# A nanobody against succinate dehydrogenase assembly factor 2

The surface this nanobody covers is largely helical, with acidic side chains lying beside a patch of leucines and a proline. It belongs to mitochondrial succinate dehydrogenase assembly factor 2 from Paramecium.

Target sequence: MASKNFISKRVAEQFTKNIILPNRPKDLHSYQKMLMHRCTNLGMKELDIILGRWSQEFVPKMNYEELNQMESEILDLDTIDIYNLLLQVKVAEELKPLEQLKYVQEIRNYALKGLI

Starting nanobody: EVQLLESGGGEVQPGGSLRLSCAASGFTISTHYMSWYRQAPGKQREWVSTILTNGLTLYAESVKGRFTISRDNAKNTLYLQMSSLRAEDTAVYYCAAKKLRLGRRISLIRGKLSYWGQGTLVTVKP

Predicted complex (target, then binder):
Amino acid sequence: MASKNFISKRVAEQFTKNIILPNRPKDLHSYQKMLMHRCTNLGMKELDIILGRWSQEFVPKMNYEELNQMESEILDLDTIDIYNLLLQVKVAEELKPLEQLKYVQEIRNYALKGLI
Amino acid sequence: EVQLLESGGGEVQPGGSLRLSCAASGFTISTHYMSWYRQAPGKQREWVSTILTNGLTLYAESVKGRFTISRDNAKNTLYLQMSSLRAEDTAVYYCAAKKLRLGRRISLIRGKLSYWGQGTLVTVKP
């Protein structure tokens, strides 16, 4: 515990950089499988069900550029922000600009159709 | 210590241009959502533009076609190129960064999820 709070700015920056950028699969099939797994394993039950179902239906139909865009729009956010942006009525102010994003709108529509 | 320092503000005539810069330290801008916001006197702060990690750009409708967000990862600097400036663009402009997910794990190294600069004033005058 104490060692993490004592880490210098330079070391913390390197640690953060090394963690945040996992290798993206080059082949389409592996990339699809990775993203479907991530969509199902975000760690909040309602989110895992809804985003997981959406991903199983739509990710297999997406090309590499579409997958990269969806990953950047949705999966780059942490789980709490994803839940707030996609499933809650009151969206945090810093997330409101993201409401215009293609996959945000598509997943919201998917979630609404499942409820209505 | 995370810092965002805006610069490049000033006075300009209507129809003129300015380029704002935001120098970031304490983190790598390519791993964050980087945004510009602005606040006119007596008004609420409003979103202007965002650039995502993959380079996708977003703009408020009021600035679309006139403003361009970009970044230089080697200089760790965010830019806003403003053109066709109007009186209603007068505001203090703020750089903001939103911390993103670290792979599949939540990082506990930093507690803050958003960072803001001090602002730079843009005044559009006749």
């Amino acid at each position: 515990m104490a060692s993490k709070n004592f880490i210098s700015k330079r070391v913390a920056e390197q640690f953060t950089k090394n963690i945040i950028l996992p290798n993206r699969p080059k082949d389409l099939h592996s990339y699809q499988k990775m993203l479907m797994h991530r969509c199902t394993n975000l760690g909040m039950k309602e989110l895992d069900i809804i985003l997981g179902r959406w991903s199983q239906e739509f990710v297999p139909k997406m090309n590499y550029e579409e997958l990269n865009q969806m990953e950047s729009e949705i999966l780059d956010l942490d789980t709490i922000d994803i839940y707030n942006l996609l499933l809650q009525v009151k969206v945090a102010e810093e997330l409101k600009p993201l409401e215009q994003l293609k996959y945000v709108q598509e997943i919201r529509n998917y979630a609404l159709k499942g409820l209505i | 210590e995370v810092q965002l320092l805006e610069s490049g503000g000033g006075e300009v005539q209507p129809g003129g241009s300015l380029r704002l810069s935001c120098a970031a330290s304490g983190f790598t801008i390519s791993t964050h959502y980087m945004s510009w916001y602005r606040q006119a006197p007596g008004k609420q702060r409003e979103w202007v533009s965002t650039i995502l990690t993959n380079g996708l750009t977003l703009y408020a409708e009021s600035v679309k076609g006139r403003f361009t967000i970009s970044r230089d990862n080697a200089k760790n600097t965010l830019y806003l190129q403003m053109s066709s400036l109007r009186a209603e663009d007068t505001a203090v402009y703020y750089c903001a960064a939103k911390k993103l997910r670290l792979g599949r794990r939540i990082s506990l190294i930093r507690g803050k999820l958003s960072y803001w600069g001090q602002g730079t004033l843009v005044t559009v005058k006749p």

Numbering is sequential along each chain and follows no antibody convention. Structures and outcomes alike are computed predictions, not laboratory measurements. Each mutant is compared with the baseline, the best design so far, and its changes are carried forward only where stated.

## CDR3 and neighbouring CDR1

The first mutant combines L102P and R110T. The binder's Leu102 rests against target Thr16 and Ile19, while Arg110 has no steady partner. Predicted binding worsens, and no reliable pose emerges. Proline may distort CDR3, but the two changes cannot be judged separately.

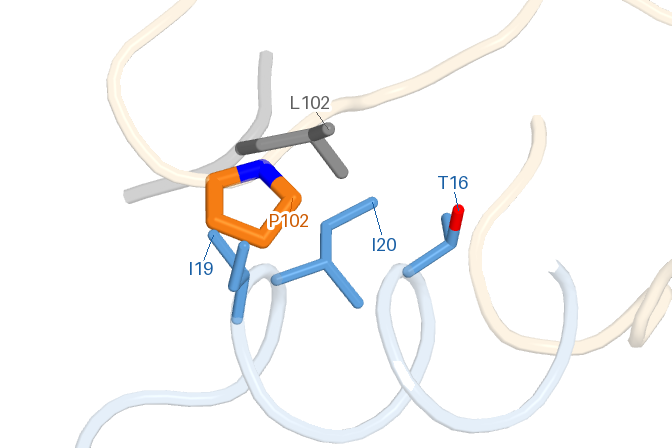
L102P laid onto the baseline pose, with the old side chain gray, the new one orange and target Thr16, Ile19 and Ile20 blue. The close-ups each come from a single predicted structure, whose polar contacts are dashed; some don't hold up in repeat predictions, and the text doesn't count them.

Y33H replaces a CDR1 tyrosine that hydrogen-bonds to the backbone of target Ser72 and lies against Asp76, Leu77 and Leu98. The modelled association seems to hold. The smaller histidine only grazes Ser72, Leu77 and Leu98, and binder Lys98 leaves target Leu95. The contacts do not explain this tolerance.

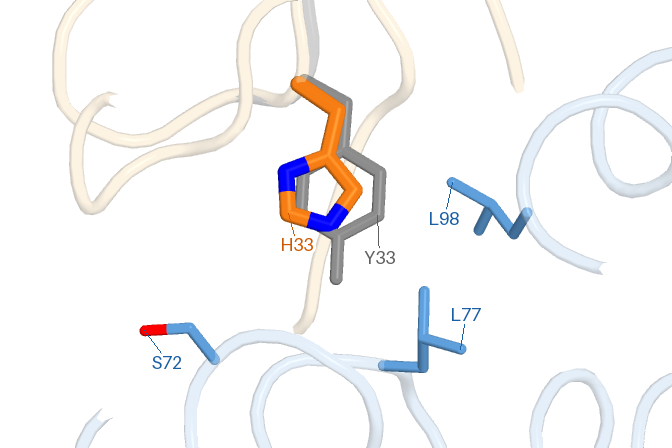
Y33H near target Ser72, Leu77 and Leu98, with the old binder laid onto the new pose.

L100H alters a CDR3 leucine that touches target Asp76 and Leu77. Bearing this substitution, the binder is predicted to bind about as strongly as before. The pose shifts, but histidine still meets Asp76, perhaps because its ring supplies comparable bulk.

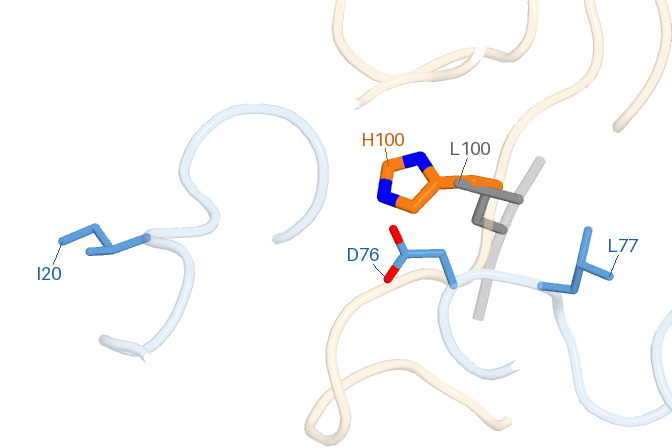
L100H with target Ile20, Asp76 and Leu77.

## The acidic stretch and its surroundings

L56R comes paired with R110S. In CDR2, Leu56 brushes target Gln69, Glu73 and Leu101, while Arg110 in CDR3 makes no lasting contact. With this pair, affinity is expected to increase, and both changes enter the baseline. In a shifted pose, Arg56 lies against Gln69 and forms a salt bridge with Glu73, and binder Asn54 gains a hydrogen bond to target Asn68. Ser110 finds no steady partner. Arginine's reach and charge plausibly suit this site, though neither change is tested alone.

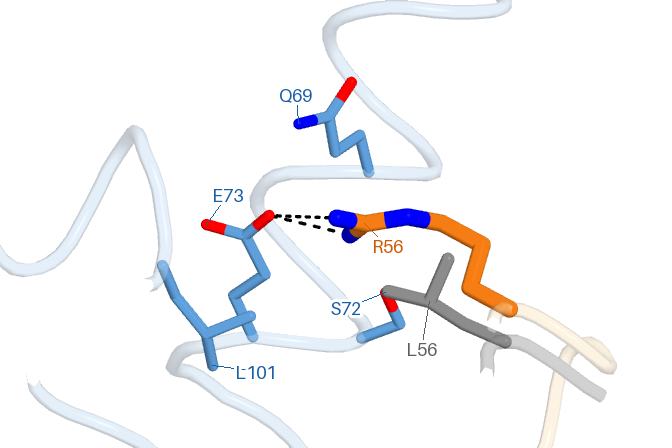
L56R with target Gln69, Ser72, Glu73 and Leu101.

The next mutant joins K98V to L102P, both in CDR3. Lys98 forms a salt bridge with target Asp81 and touches Leu95, while Leu102 now only skims target Ile19. Computed binding worsens sharply, and the binder cannot be placed with confidence. The lost charge, the constrained proline backbone or both could be responsible.

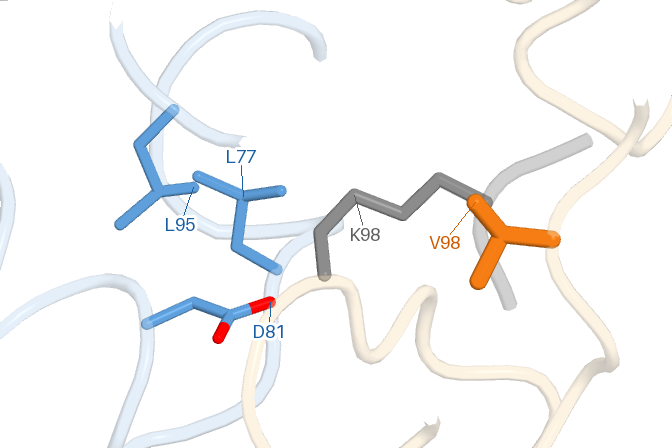
K98V with target Leu77, Asp81 and Leu95.

K98V alone replaces the same partner of target Asp81 and Leu95. The predicted association seems to deteriorate, though less than with the pair. Valine meets target Glu94, and the binder shifts so that its framework residues Tyr37 and Arg45 engage target Glu93, while CDR2 loses contacts with Asn68, Gln69 and Ser72. The salt bridge, which valine cannot make, probably helps orient the binder.

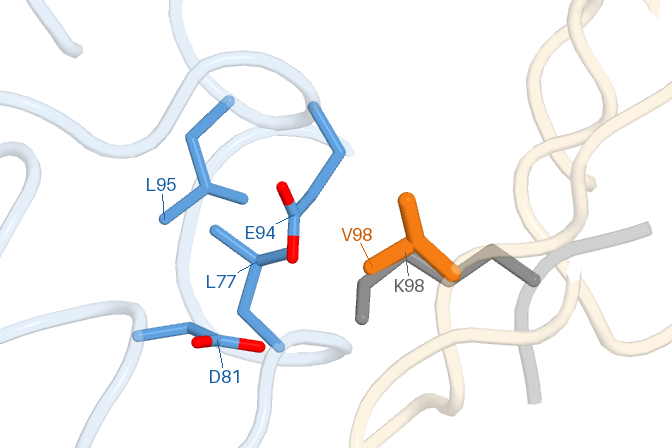
K98V with target Leu77, Asp81, Glu94 and Leu95.

N54D puts a charge on a CDR2 residue that hydrogen-bonds to target Asn68 and Ser72. This mutant is predicted to bind with roughly unchanged strength. Aspartate keeps the Ser72 bond, although the pose moves and binder Tyr33 and Thr53 lose target Asp76. Its resemblance in shape to asparagine may be enough.

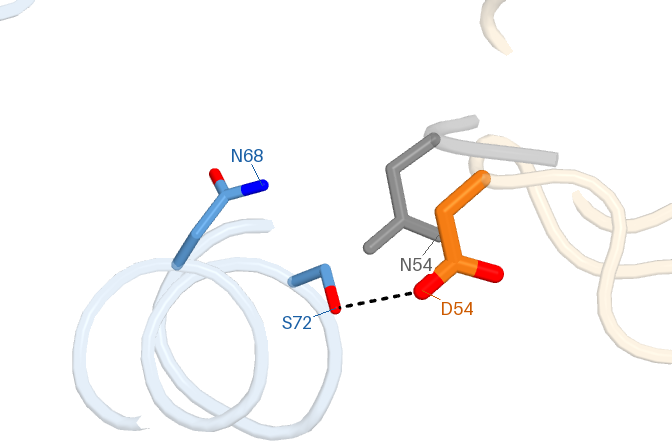
N54D with target Asn68 and Ser72.

R101T changes a CDR3 arginine that shares a backbone-to-backbone hydrogen bond with target Asp76 and leans on Asp78, close to the like-charged Arg38. Affinity is expected to fall steeply, and no dependable pose remains. Arginine may suit the acidic surroundings despite Arg38, or branched threonine may disturb the backbone pairing.

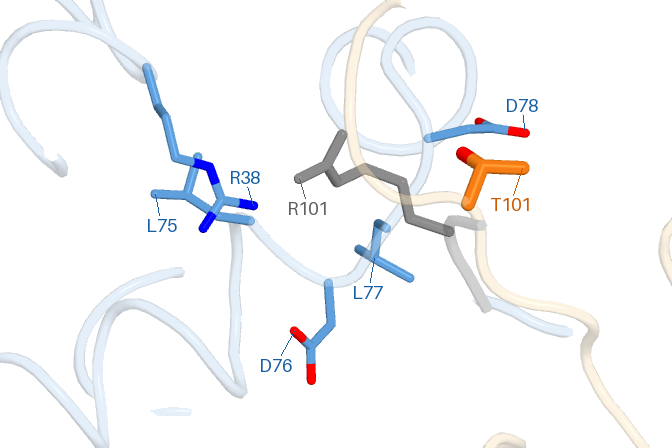
R101T with target Arg38, Leu75, Asp76, Leu77 and Asp78.

## The rim beside CDR3

S107W enlarges a CDR3 serine that has no steady contact with the target. Predicted binding worsens. Tryptophan reaches target Ala12 and Phe15, but the pose shifts, separating binder Asn54 from target Asn68 and binder Lys98 from target Leu95. The new nonpolar contact may come at the expense of the existing fit.

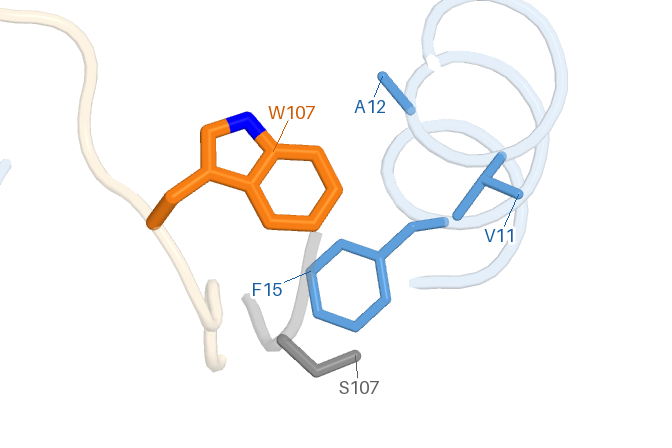
S107W near target Val11, Ala12 and Phe15, with the old binder laid onto the new pose.

## The surface beneath CDR2

L52W is combined with I109T. Leu52 in CDR2 lightly touches target Ser72, Leu98 and Leu101, and Ile109 in CDR3 has no regular partner. The modelled association seems to deteriorate badly, leaving no reliable pose. Tryptophan may be too large here, but an effect of Thr109 on loop shape cannot be excluded.

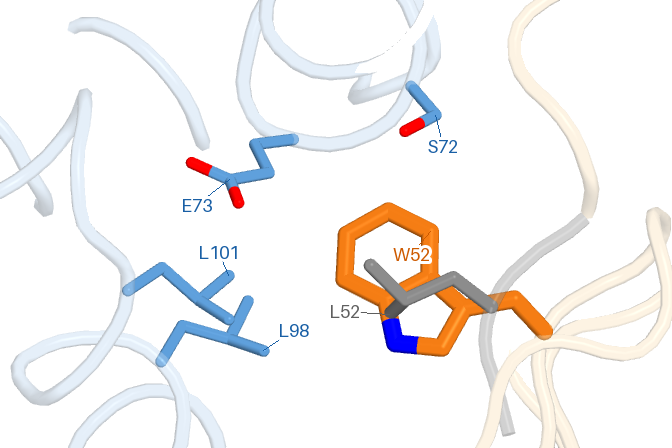
L52W with target Ser72, Glu73, Leu98 and Leu101.

L58I moves the branch point of a side chain resting on target Gln100 and Leu101. Bearing this substitution, the binder is predicted to bind far more strongly, and the mutant becomes the baseline. Isoleucine keeps both contacts and adds Pro97. As the pose adjusts, binder Ser110 meets target Asn84 and binder Lys98 leaves target Leu95. Branching nearer the backbone probably fits this largely nonpolar patch better.

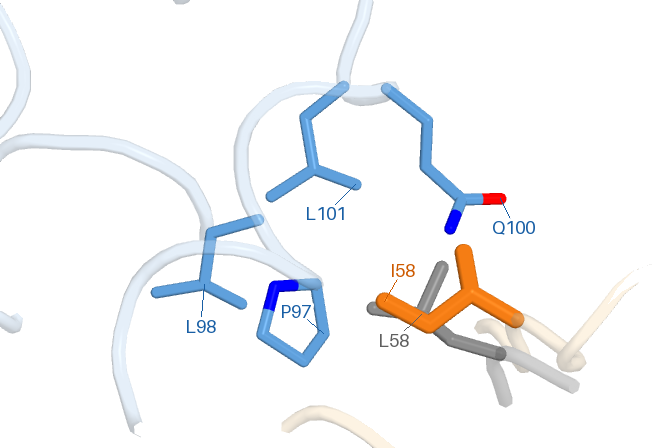
L58I with target Pro97, Leu98, Gln100 and Leu101.

R56Y replaces the arginine that touches target Gln69 and pairs with Glu73. Affinity is expected to increase, and the change joins the baseline. Tyrosine gives up the salt bridge but lies against both Gln69 and Leu101. Binder Tyr33 gains a hydrogen bond to the Glu73 backbone, Leu52 meets Glu73, and Asn54 hydrogen-bonds to Gln69. A broad ring seems to seat CDR2 better than a charge does.

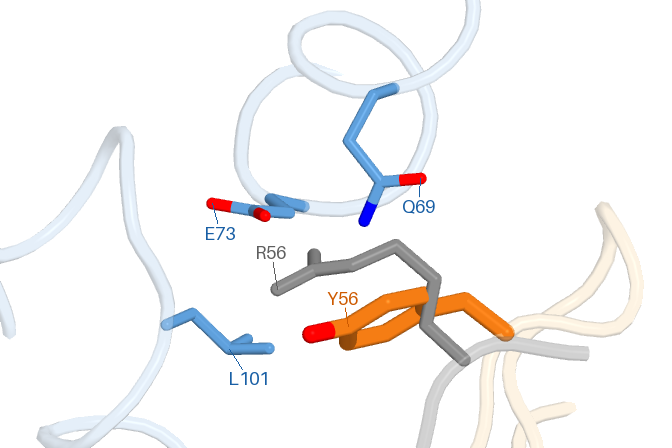
R56Y with target Gln69, Glu73 and Leu101.

N54T alters the asparagine now bonded to target Gln69 and resting on Ser72. Computed binding worsens greatly. Threonine still touches Ser72 but loses the hydrogen bond. Binder Tyr56 also parts from Gln69, and Tyr33 loses its bond to target Glu73. Since aspartate is tolerated on an earlier baseline, reach and shape may matter more here than charge.

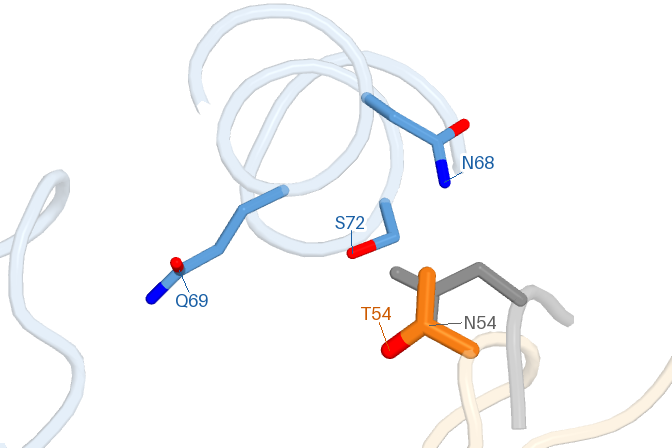
N54T with target Asn68, Gln69 and Ser72.

## CDR3 against target Asp76

L100N puts a small amide in place of the leucine lying on target Asp76. The predicted association seems to deteriorate severely. Asparagine only grazes Asp76 and Asp78. In the shifted pose, binder Arg104 gains a salt bridge with Asp78, but Tyr33 loses its bond to target Glu73. Given the earlier tolerance of histidine, insufficient bulk is a likelier cause than polarity alone.

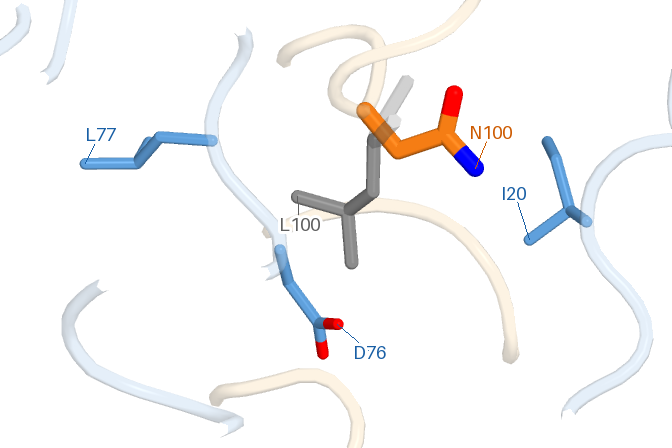
L100N with target Ile20, Asp76 and Leu77.

F27Y accompanies R101Y. Phe27 in CDR1 has no steady target contact, while Arg101 still bonds to the backbone of target Asp76 and leans on Asp78. This mutant is predicted to bind far less strongly. Tyr27 finds no partner, Tyr101 merely brushes Asp76, and the pose moves, with binder Tyr33 leaving Asp76 and Thr53 bonding to target Ser72. The R101T result makes the loss of arginine a plausible cause, though this pair does not isolate it.

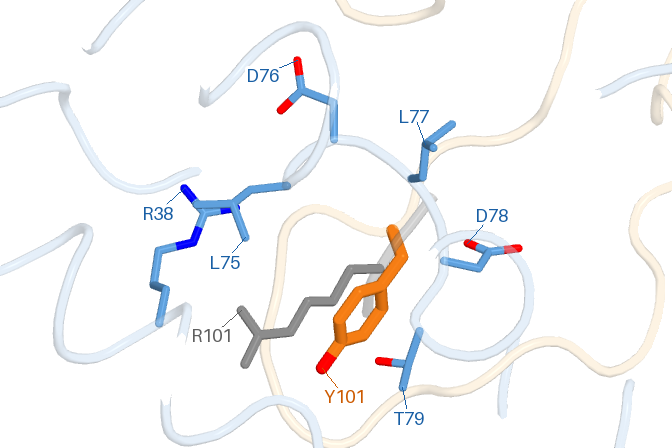
R101Y with target Arg38, Leu75, Asp76, Leu77, Asp78 and Thr79.

## The interface as a whole

The best design of the series carries L56Y, L58I and R110S. Its interface is modelled with confidence, and it is predicted to bind far better than the starting nanobody.

Final nanobody: EVQLLESGGGEVQPGGSLRLSCAASGFTISTHYMSWYRQAPGKQREWVSTILTNGYTIYAESVKGRFTISRDNAKNTLYLQMSSLRAEDTAVYYCAAKKLRLGRRISLISGKLSYWGQGTLVTVKP

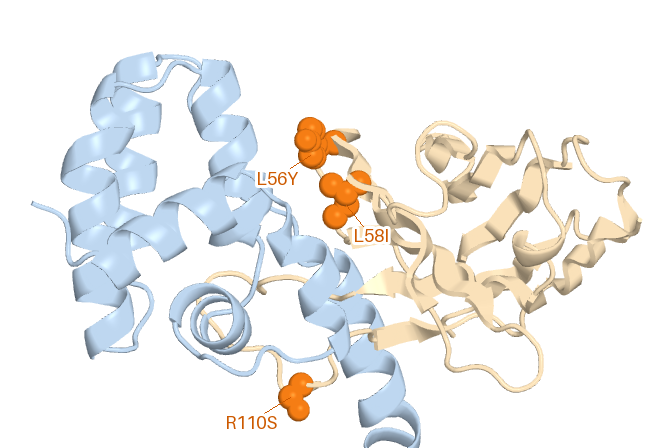
The final complex, with the target pale blue, the binder pale orange and side chains that differ from the start as orange spheres.

In CDR2, the predictions favor isoleucine at 58 against target Pro97, Gln100 and Leu101, and tyrosine at 56 spanning Gln69 and Leu101. Position 54 suits a hydrogen-bonding side chain shaped like asparagine. In CDR3, they favor lysine at 98 opposite target Asp81, leucine-like bulk at 100, and arginine at 101 with its backbone paired to target Asp76. Binder position 33 accepts tyrosine or histidine, at least in the starting design.

The predictions disfavor threonine at binder positions 54 or 101, valine at 98, asparagine at 100 and tryptophan at 107. Proline at 102, tryptophan at 52 and tyrosine at 101 are also suspect, although each appears only alongside another change.